Side-chain substitutions in a minibinder against a YolD-like protein

The target is a YolD-like protein from Bacillales: MRQLNLFELEFEQHQPKFQLMDTVKVILIDEQLDSETYHYRKFYEAHIINKAGEITNIHISPAGVTYEVDIYGAKYYLLEEELI

The starting binder is: NNASEEERREVEAMFDGAIGALANIRRMIDAAREDKEQLRKILALIERVLRDLQFALSWYQEYEFNEEKIALLLEYIAAYSEMRIEVIRLLAQ

Every structure and outcome here is a computer prediction, and none has been measured in an experiment.

The first candidate changes binder Arg48 to Tyr in the starting design, which serves as the template, the best design so far. Arg48 to Tyr vs. the template: predicted weaker. From the binder's second helix, arginine lies against target Tyr44 and hydrogen-bonds to the backbone of target Phe43. Tyrosine keeps the packing but loses the bond, and the binder shifts on the target. The long, flexible arginine may reach a backbone partner that a rigid ring cannot.

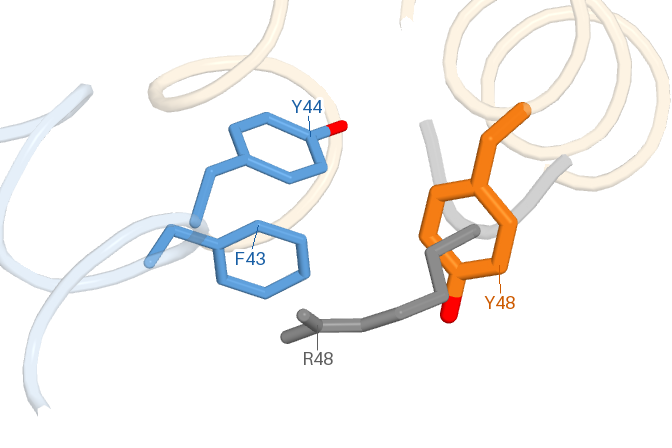
Binder Arg48 to Tyr, with the old side chain gray, the new one orange, and target Phe43 and Tyr44 blue. These views use one predicted model apiece and draw its polar contacts as dashes; the description keeps to bonds found in a majority of the models.

Ala21 to Phe — predicted call: worse. This alanine in the binder's first helix rests against target Tyr40. Phenylalanine keeps that contact and also reaches target Arg41. Touching more of the target is no guarantee of a better fit, and the ring is probably too bulky for this spot.

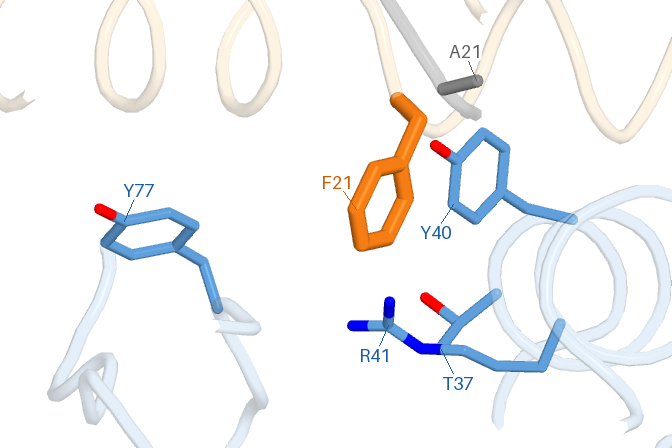
Binder Ala21 to Phe, with target Thr37, Tyr40, Arg41 and Tyr77.

Against the target, the Ile19 to Thr variant is predicted to perform on par with the template. Isoleucine, in the first helix, leans on target Glu36, whereas threonine offers that residue a hydrogen bond. Meanwhile, binder Asn24 loses its bond to the backbone of target Tyr77. Gain and loss may cancel, and the template keeps Ile19.

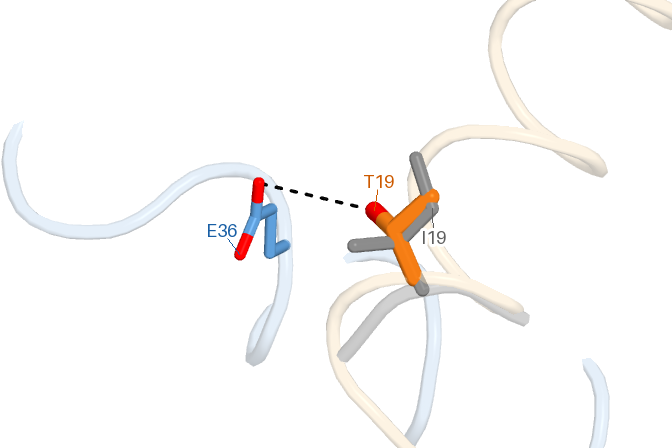
Binder Ile19 to Thr beside target Glu36.

Ala21 to Leu with Asp52 to Asn vs. the template: predicted much weaker. Leucine still meets target Tyr40. In the second helix, Asp52 both packs against target Tyr44 and hydrogen-bonds to it, while asparagine retains only the bond. A neutral amide generally accepts a tyrosine's hydrogen bond less strongly than a carboxylate does, and leucine may crowd position 21. Either substitution could be responsible.

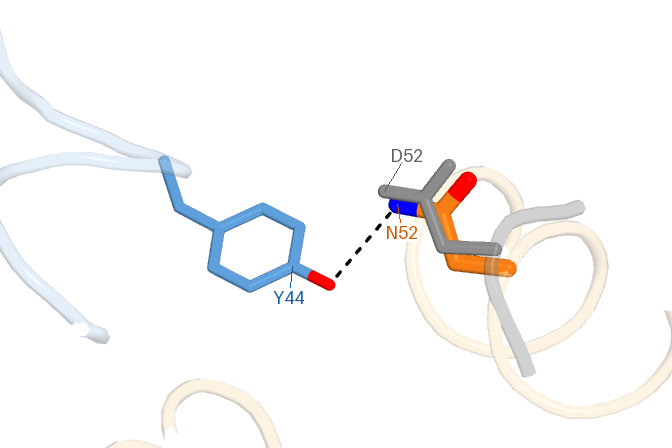
Binder Asp52 to Asn beside target Tyr44.

Leu45 to Val — predicted call: far worse. Leucine extends from the second helix to target Tyr44, but the shorter valine only grazes that ring and target Tyr40. A new contact between binder Ile25 and target Tyr40 does not make up the difference. Reach seems to matter here, and valine is also less suited to a helix.

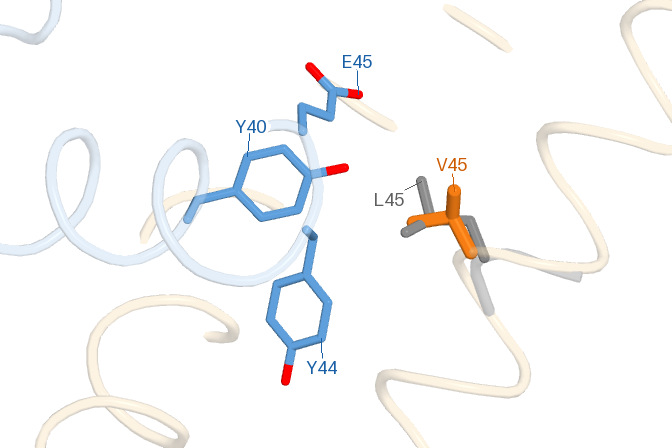
Binder Leu45 to Val, with target Tyr40, Tyr44 and Glu45.

Against the target, the variant combining Asp16 to Asn and Ala23 to Pro is predicted to perform worse than the template. Asparagine preserves the hydrogen bonds to target Ser35 and His39, adds one to the Ser35 backbone, and removes a negative charge near target Glu36. All of that looks favorable. Binder position 23 has no consistent target contact with either residue, but proline tends to disrupt a helix, making it the likelier, though unproven, cause.

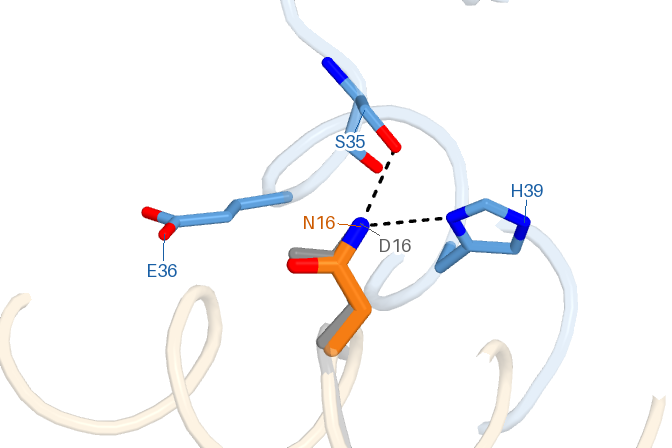
Binder Asp16 to Asn, with target Ser35, Glu36 and His39.

Ile19 to Val vs. the template: predicted equivalent. Valine is one carbon smaller and still touches target Glu36. Together with the threonine result, this suggests that binder position 19 tolerates modest changes in size and polarity. The template stays as it is.

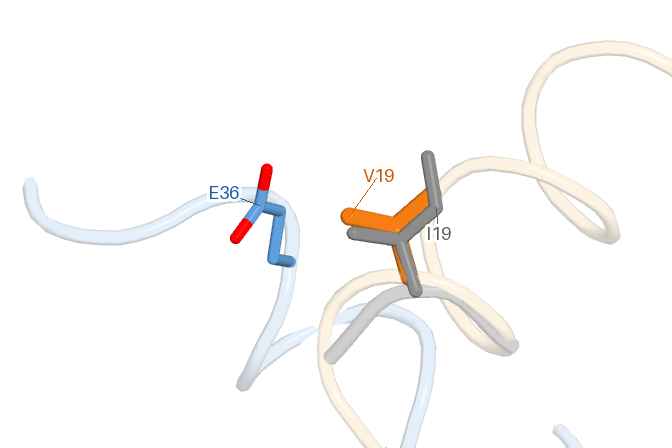
Binder Ile19 to Val beside target Glu36.

Asp52 to Trp — predicted call: far worse. The substitution replaces a compact hydrogen-bond partner of target Tyr44 with a large ring system. No reliable bound arrangement emerges, so there are no new contacts to interpret. Losing the carboxylate and adding bulk are both plausible causes.

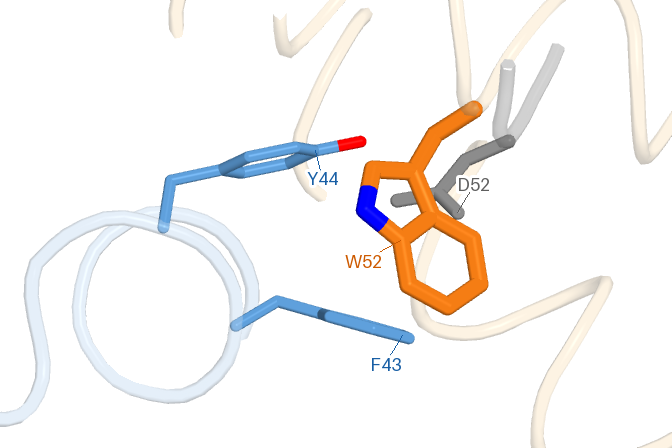
Binder Asp52 to Trp, with target Phe43 and Tyr44.

Against the target, the candidate with Ala18 to Met and Arg48 to Phe is expected to perform worse than the template. Methionine reaches from the first helix to target Tyr44, where alanine had no regular contact. Phenylalanine, however, gives up both the arginine's packing on that tyrosine and its bond to the target Phe43 backbone. This agrees with the earlier aromatic substitution at binder position 48, although the methionine's own effect is unknown.

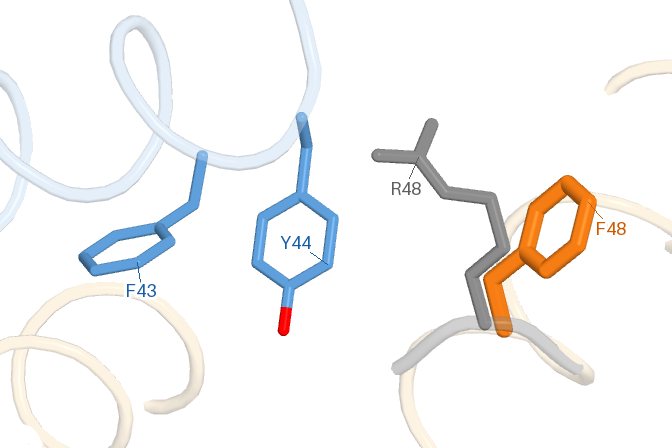
Binder Arg48 to Phe, with target Phe43 and Tyr44.

Gly17 to His with Arg27 to Phe vs. the template: predicted much weaker. Both positions lie in the first helix, where Gly17 brushes target Glu36, His39 and Tyr40, and Arg27 lies against target Tyr77. The candidate cannot be placed on the target with confidence. Glycine lets a helix approach another surface closely, so histidine may obstruct that approach, but the change at position 27 could contribute too.

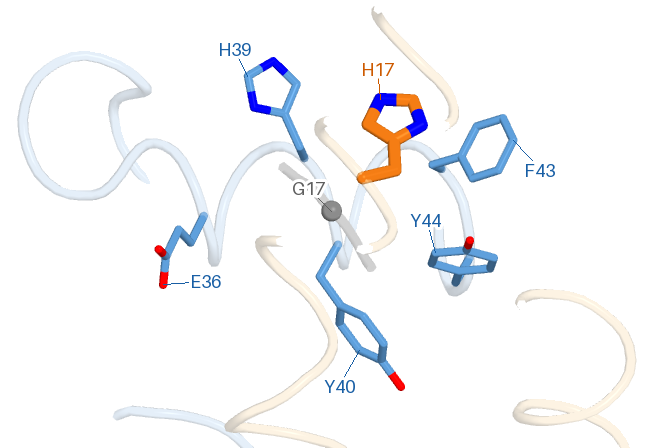
Binder Gly17 to His, with target Glu36, His39, Tyr40, Phe43 and Tyr44.

Gly17 to Val with Ile25 to Lys — predicted call: far worse. Again the model finds no dependable complex. Valine puts a branched side chain where the template has none, and lysine brings a charge to a first-helix position that lightly touches target Tyr40. Either could interfere, though loss of the glycine is shared with the previous candidate.

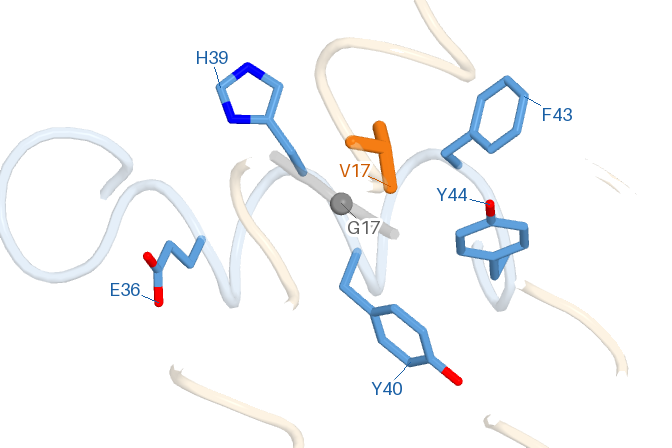
Binder Gly17 to Val, with target Glu36, His39, Tyr40, Phe43 and Tyr44.

Against the target, the variant with Gly17 to Thr and Met28 to Leu is predicted to perform far worse than the template. In the template, Met28 reaches from the first helix to target Tyr77. The variant's placement is too uncertain to show what leucine does. Threonine resembles valine in shape, so crowding at binder position 17 is again a reasonable inference.

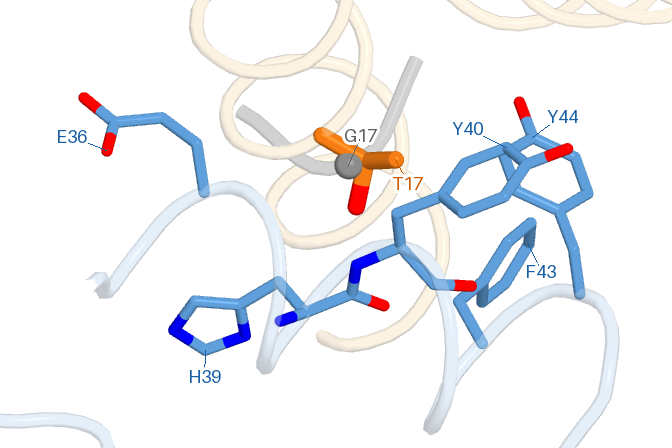
Binder Gly17 to Thr, with target Glu36, His39, Tyr40, Phe43 and Tyr44.

Asp52 to Ile vs. the template: predicted much weaker. The isoleucine side chain cannot hydrogen-bond to target Tyr44, and no convincing binding mode appears. Because isoleucine is much smaller than tryptophan and also fares badly, the missing polar group looks like a better common explanation than size alone.

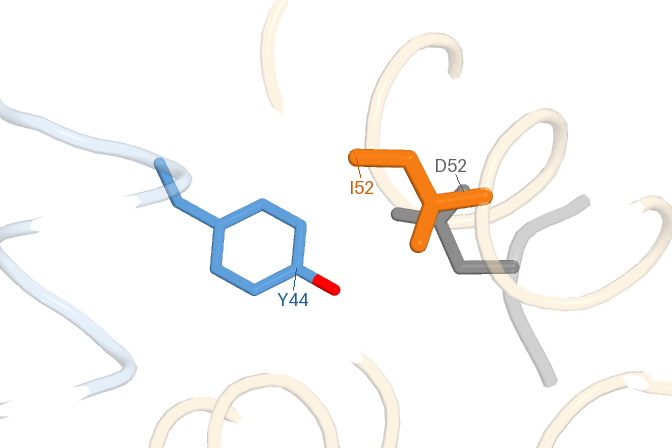
Binder Asp52 to Ile beside target Tyr44.

Gly17 to Trp — predicted call: far worse. Here the glycine is replaced on its own, and that is enough to leave the complex unresolved. Its light contact with target Glu36, His39 and Tyr40 probably reflects a close approach with little room for a side chain. A residue can matter for the space it leaves free.

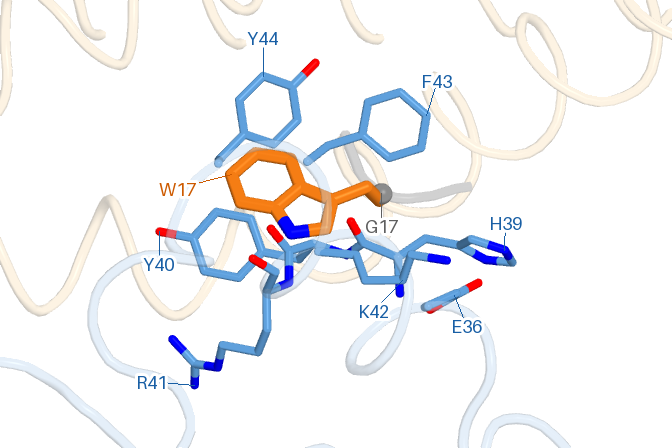
Binder Gly17 to Trp, overlaid on the template's pose, with target Glu36 and His39 through Tyr44.

Against the target, the Leu45 to Met variant is predicted to perform worse than the template. Methionine settles against target Glu45 instead of target Tyr44. Like valine, it is hydrophobic yet fails to reproduce leucine's contact with the ring, which suggests that the position depends on side-chain shape.

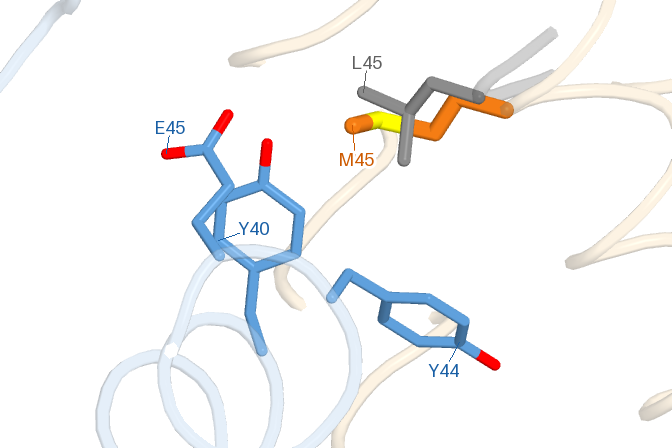
Binder Leu45 to Met, with target Tyr40, Tyr44 and Glu45.

Ala13 to Asn with Met28 to Leu vs. the template: predicted much weaker. In the first helix, Ala13 touches target His39 and Phe43, while asparagine keeps only Phe43. Leucine meets target Tyr77 as methionine does. These small contact changes do not explain so large a drop, and neither substitution is tested alone.

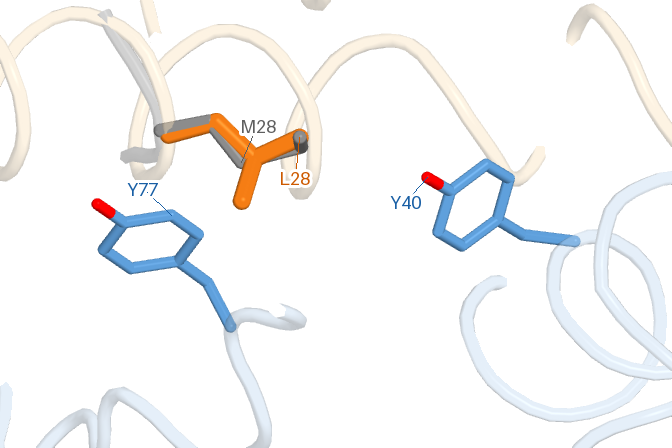
Binder Met28 to Leu, with the template overlaid on the new pose, near target Tyr40 and Tyr77.

Asn24 to Gln — predicted call: better. Glutamine preserves this first-helix position's hydrogen bond to the backbone of target Tyr77 and adds packing against target Tyr40. Its extra methylene group apparently lets it serve both partners. Farther along the binder, Ala31 meets target His59, Asp35 forms a salt bridge with target Lys75, and Gln38 rests against the same lysine. Binder Ala13 loses contact with target His39, while binder Asp16 loses both its bond to target Ser35 and its unfavorable closeness to target Glu36. This candidate becomes the template.

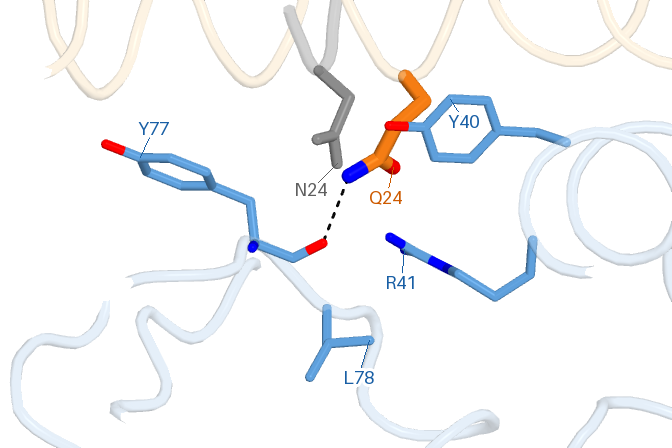
Binder Asn24 to Gln, with target Tyr40, Arg41, Tyr77 and Leu78.

Against the target, the variant adding Ala31 to Thr and Ala32 to Glu is predicted to perform worse than the new template. Threonine keeps contact with target Tyr77 but loses target His59. Where Ala32 only skims that tyrosine, glutamate hydrogen-bonds to it and forms a salt bridge with target Lys75, but also sits near the like charge of target Glu68. Binder Asp35 loses its own bridge to the lysine, and binder Gln24 leaves target Tyr40, while the earlier contacts of binder Ala13 and Asp16 return. The new salt bridge thus seems to displace an existing one. Neither substitution is kept.

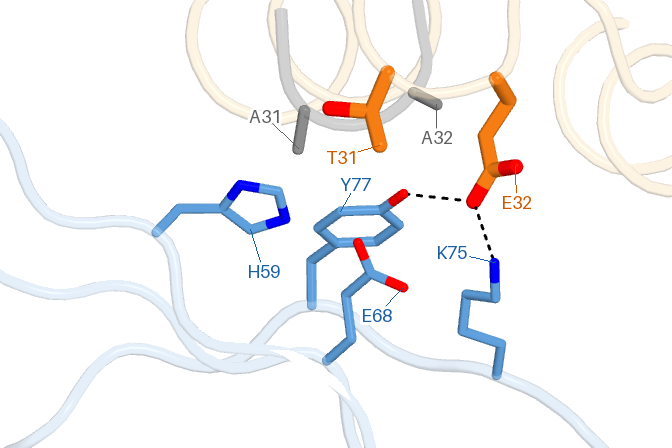
Binder Ala31 to Thr and Ala32 to Glu, with target His59, Glu68, Lys75 and Tyr77.

Arg51 to Ala with Ala56 to Ile vs. the template: predicted stronger. Neither second-helix position makes lasting contact with the target, before or after. Elsewhere, binder Ala21 gains contact with target Tyr44, and binder Gln24 gains a hydrogen bond to target Arg41. Binder Ala13 and Leu45 lose their contacts with target Phe43 and Tyr44, respectively. The benefit is presumably indirect, perhaps through how the binder's helices sit together, and cannot be assigned to either substitution. Both are carried forward.

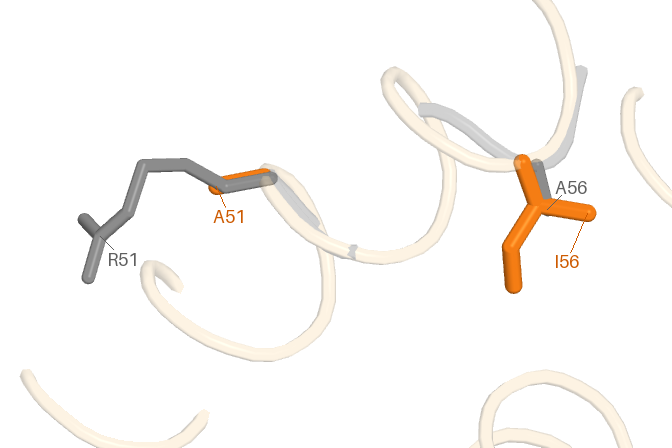
Binder Arg51 to Ala and Ala56 to Ile, with no target residue near enough to be drawn.

The best design overall combines Asn24 to Gln, Arg51 to Ala and Ala56 to Ile. It is predicted to bind far better than the start, with a confidently modelled interface. Its sequence is: NNASEEERREVEAMFDGAIGALAQIRRMIDAAREDKEQLRKILALIERVLADLQFILSWYQEYEFNEEKIALLLEYIAAYSEMRIEVIRLLAQ

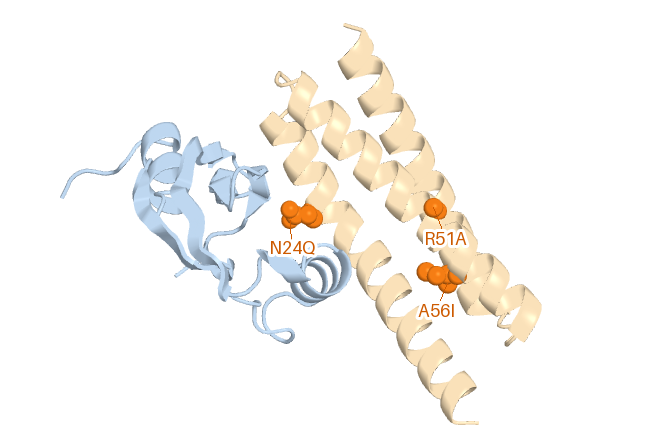
The whole final complex, with the target pale blue, the binder pale orange, and side chains that differ from the start as orange spheres.

The predictions favor a binder that fits closely around the target's aromatic residues Tyr40, Phe43, Tyr44 and Tyr77. On the binder's first helix, that means glycine at 17 and alanine at 21, where room appears limited, and glutamine at 24, long enough to link target Tyr40, Arg41 and the Tyr77 backbone. In the best design, binder Met14 covers target Phe43, binder Met28 and Ala31 meet target Tyr77, and binder Asp35 pairs with target Lys75. Binder position 19 is more forgiving, accepting isoleucine, valine or threonine.

On the second helix, the predictions favor aspartate at 52 to hydrogen-bond with target Tyr44, arginine at 48 to lie against that ring, and leucine at 45, which ends up against target Tyr40. They also favor the pairing of Ala51 and Ile56 outside the direct interface. They argue against added bulk at binder positions 17 and 21, aromatic rings at 48, and hydrophobic replacements at 52. More tentatively, they discourage proline within the first helix and a new acidic side chain close to target Glu68.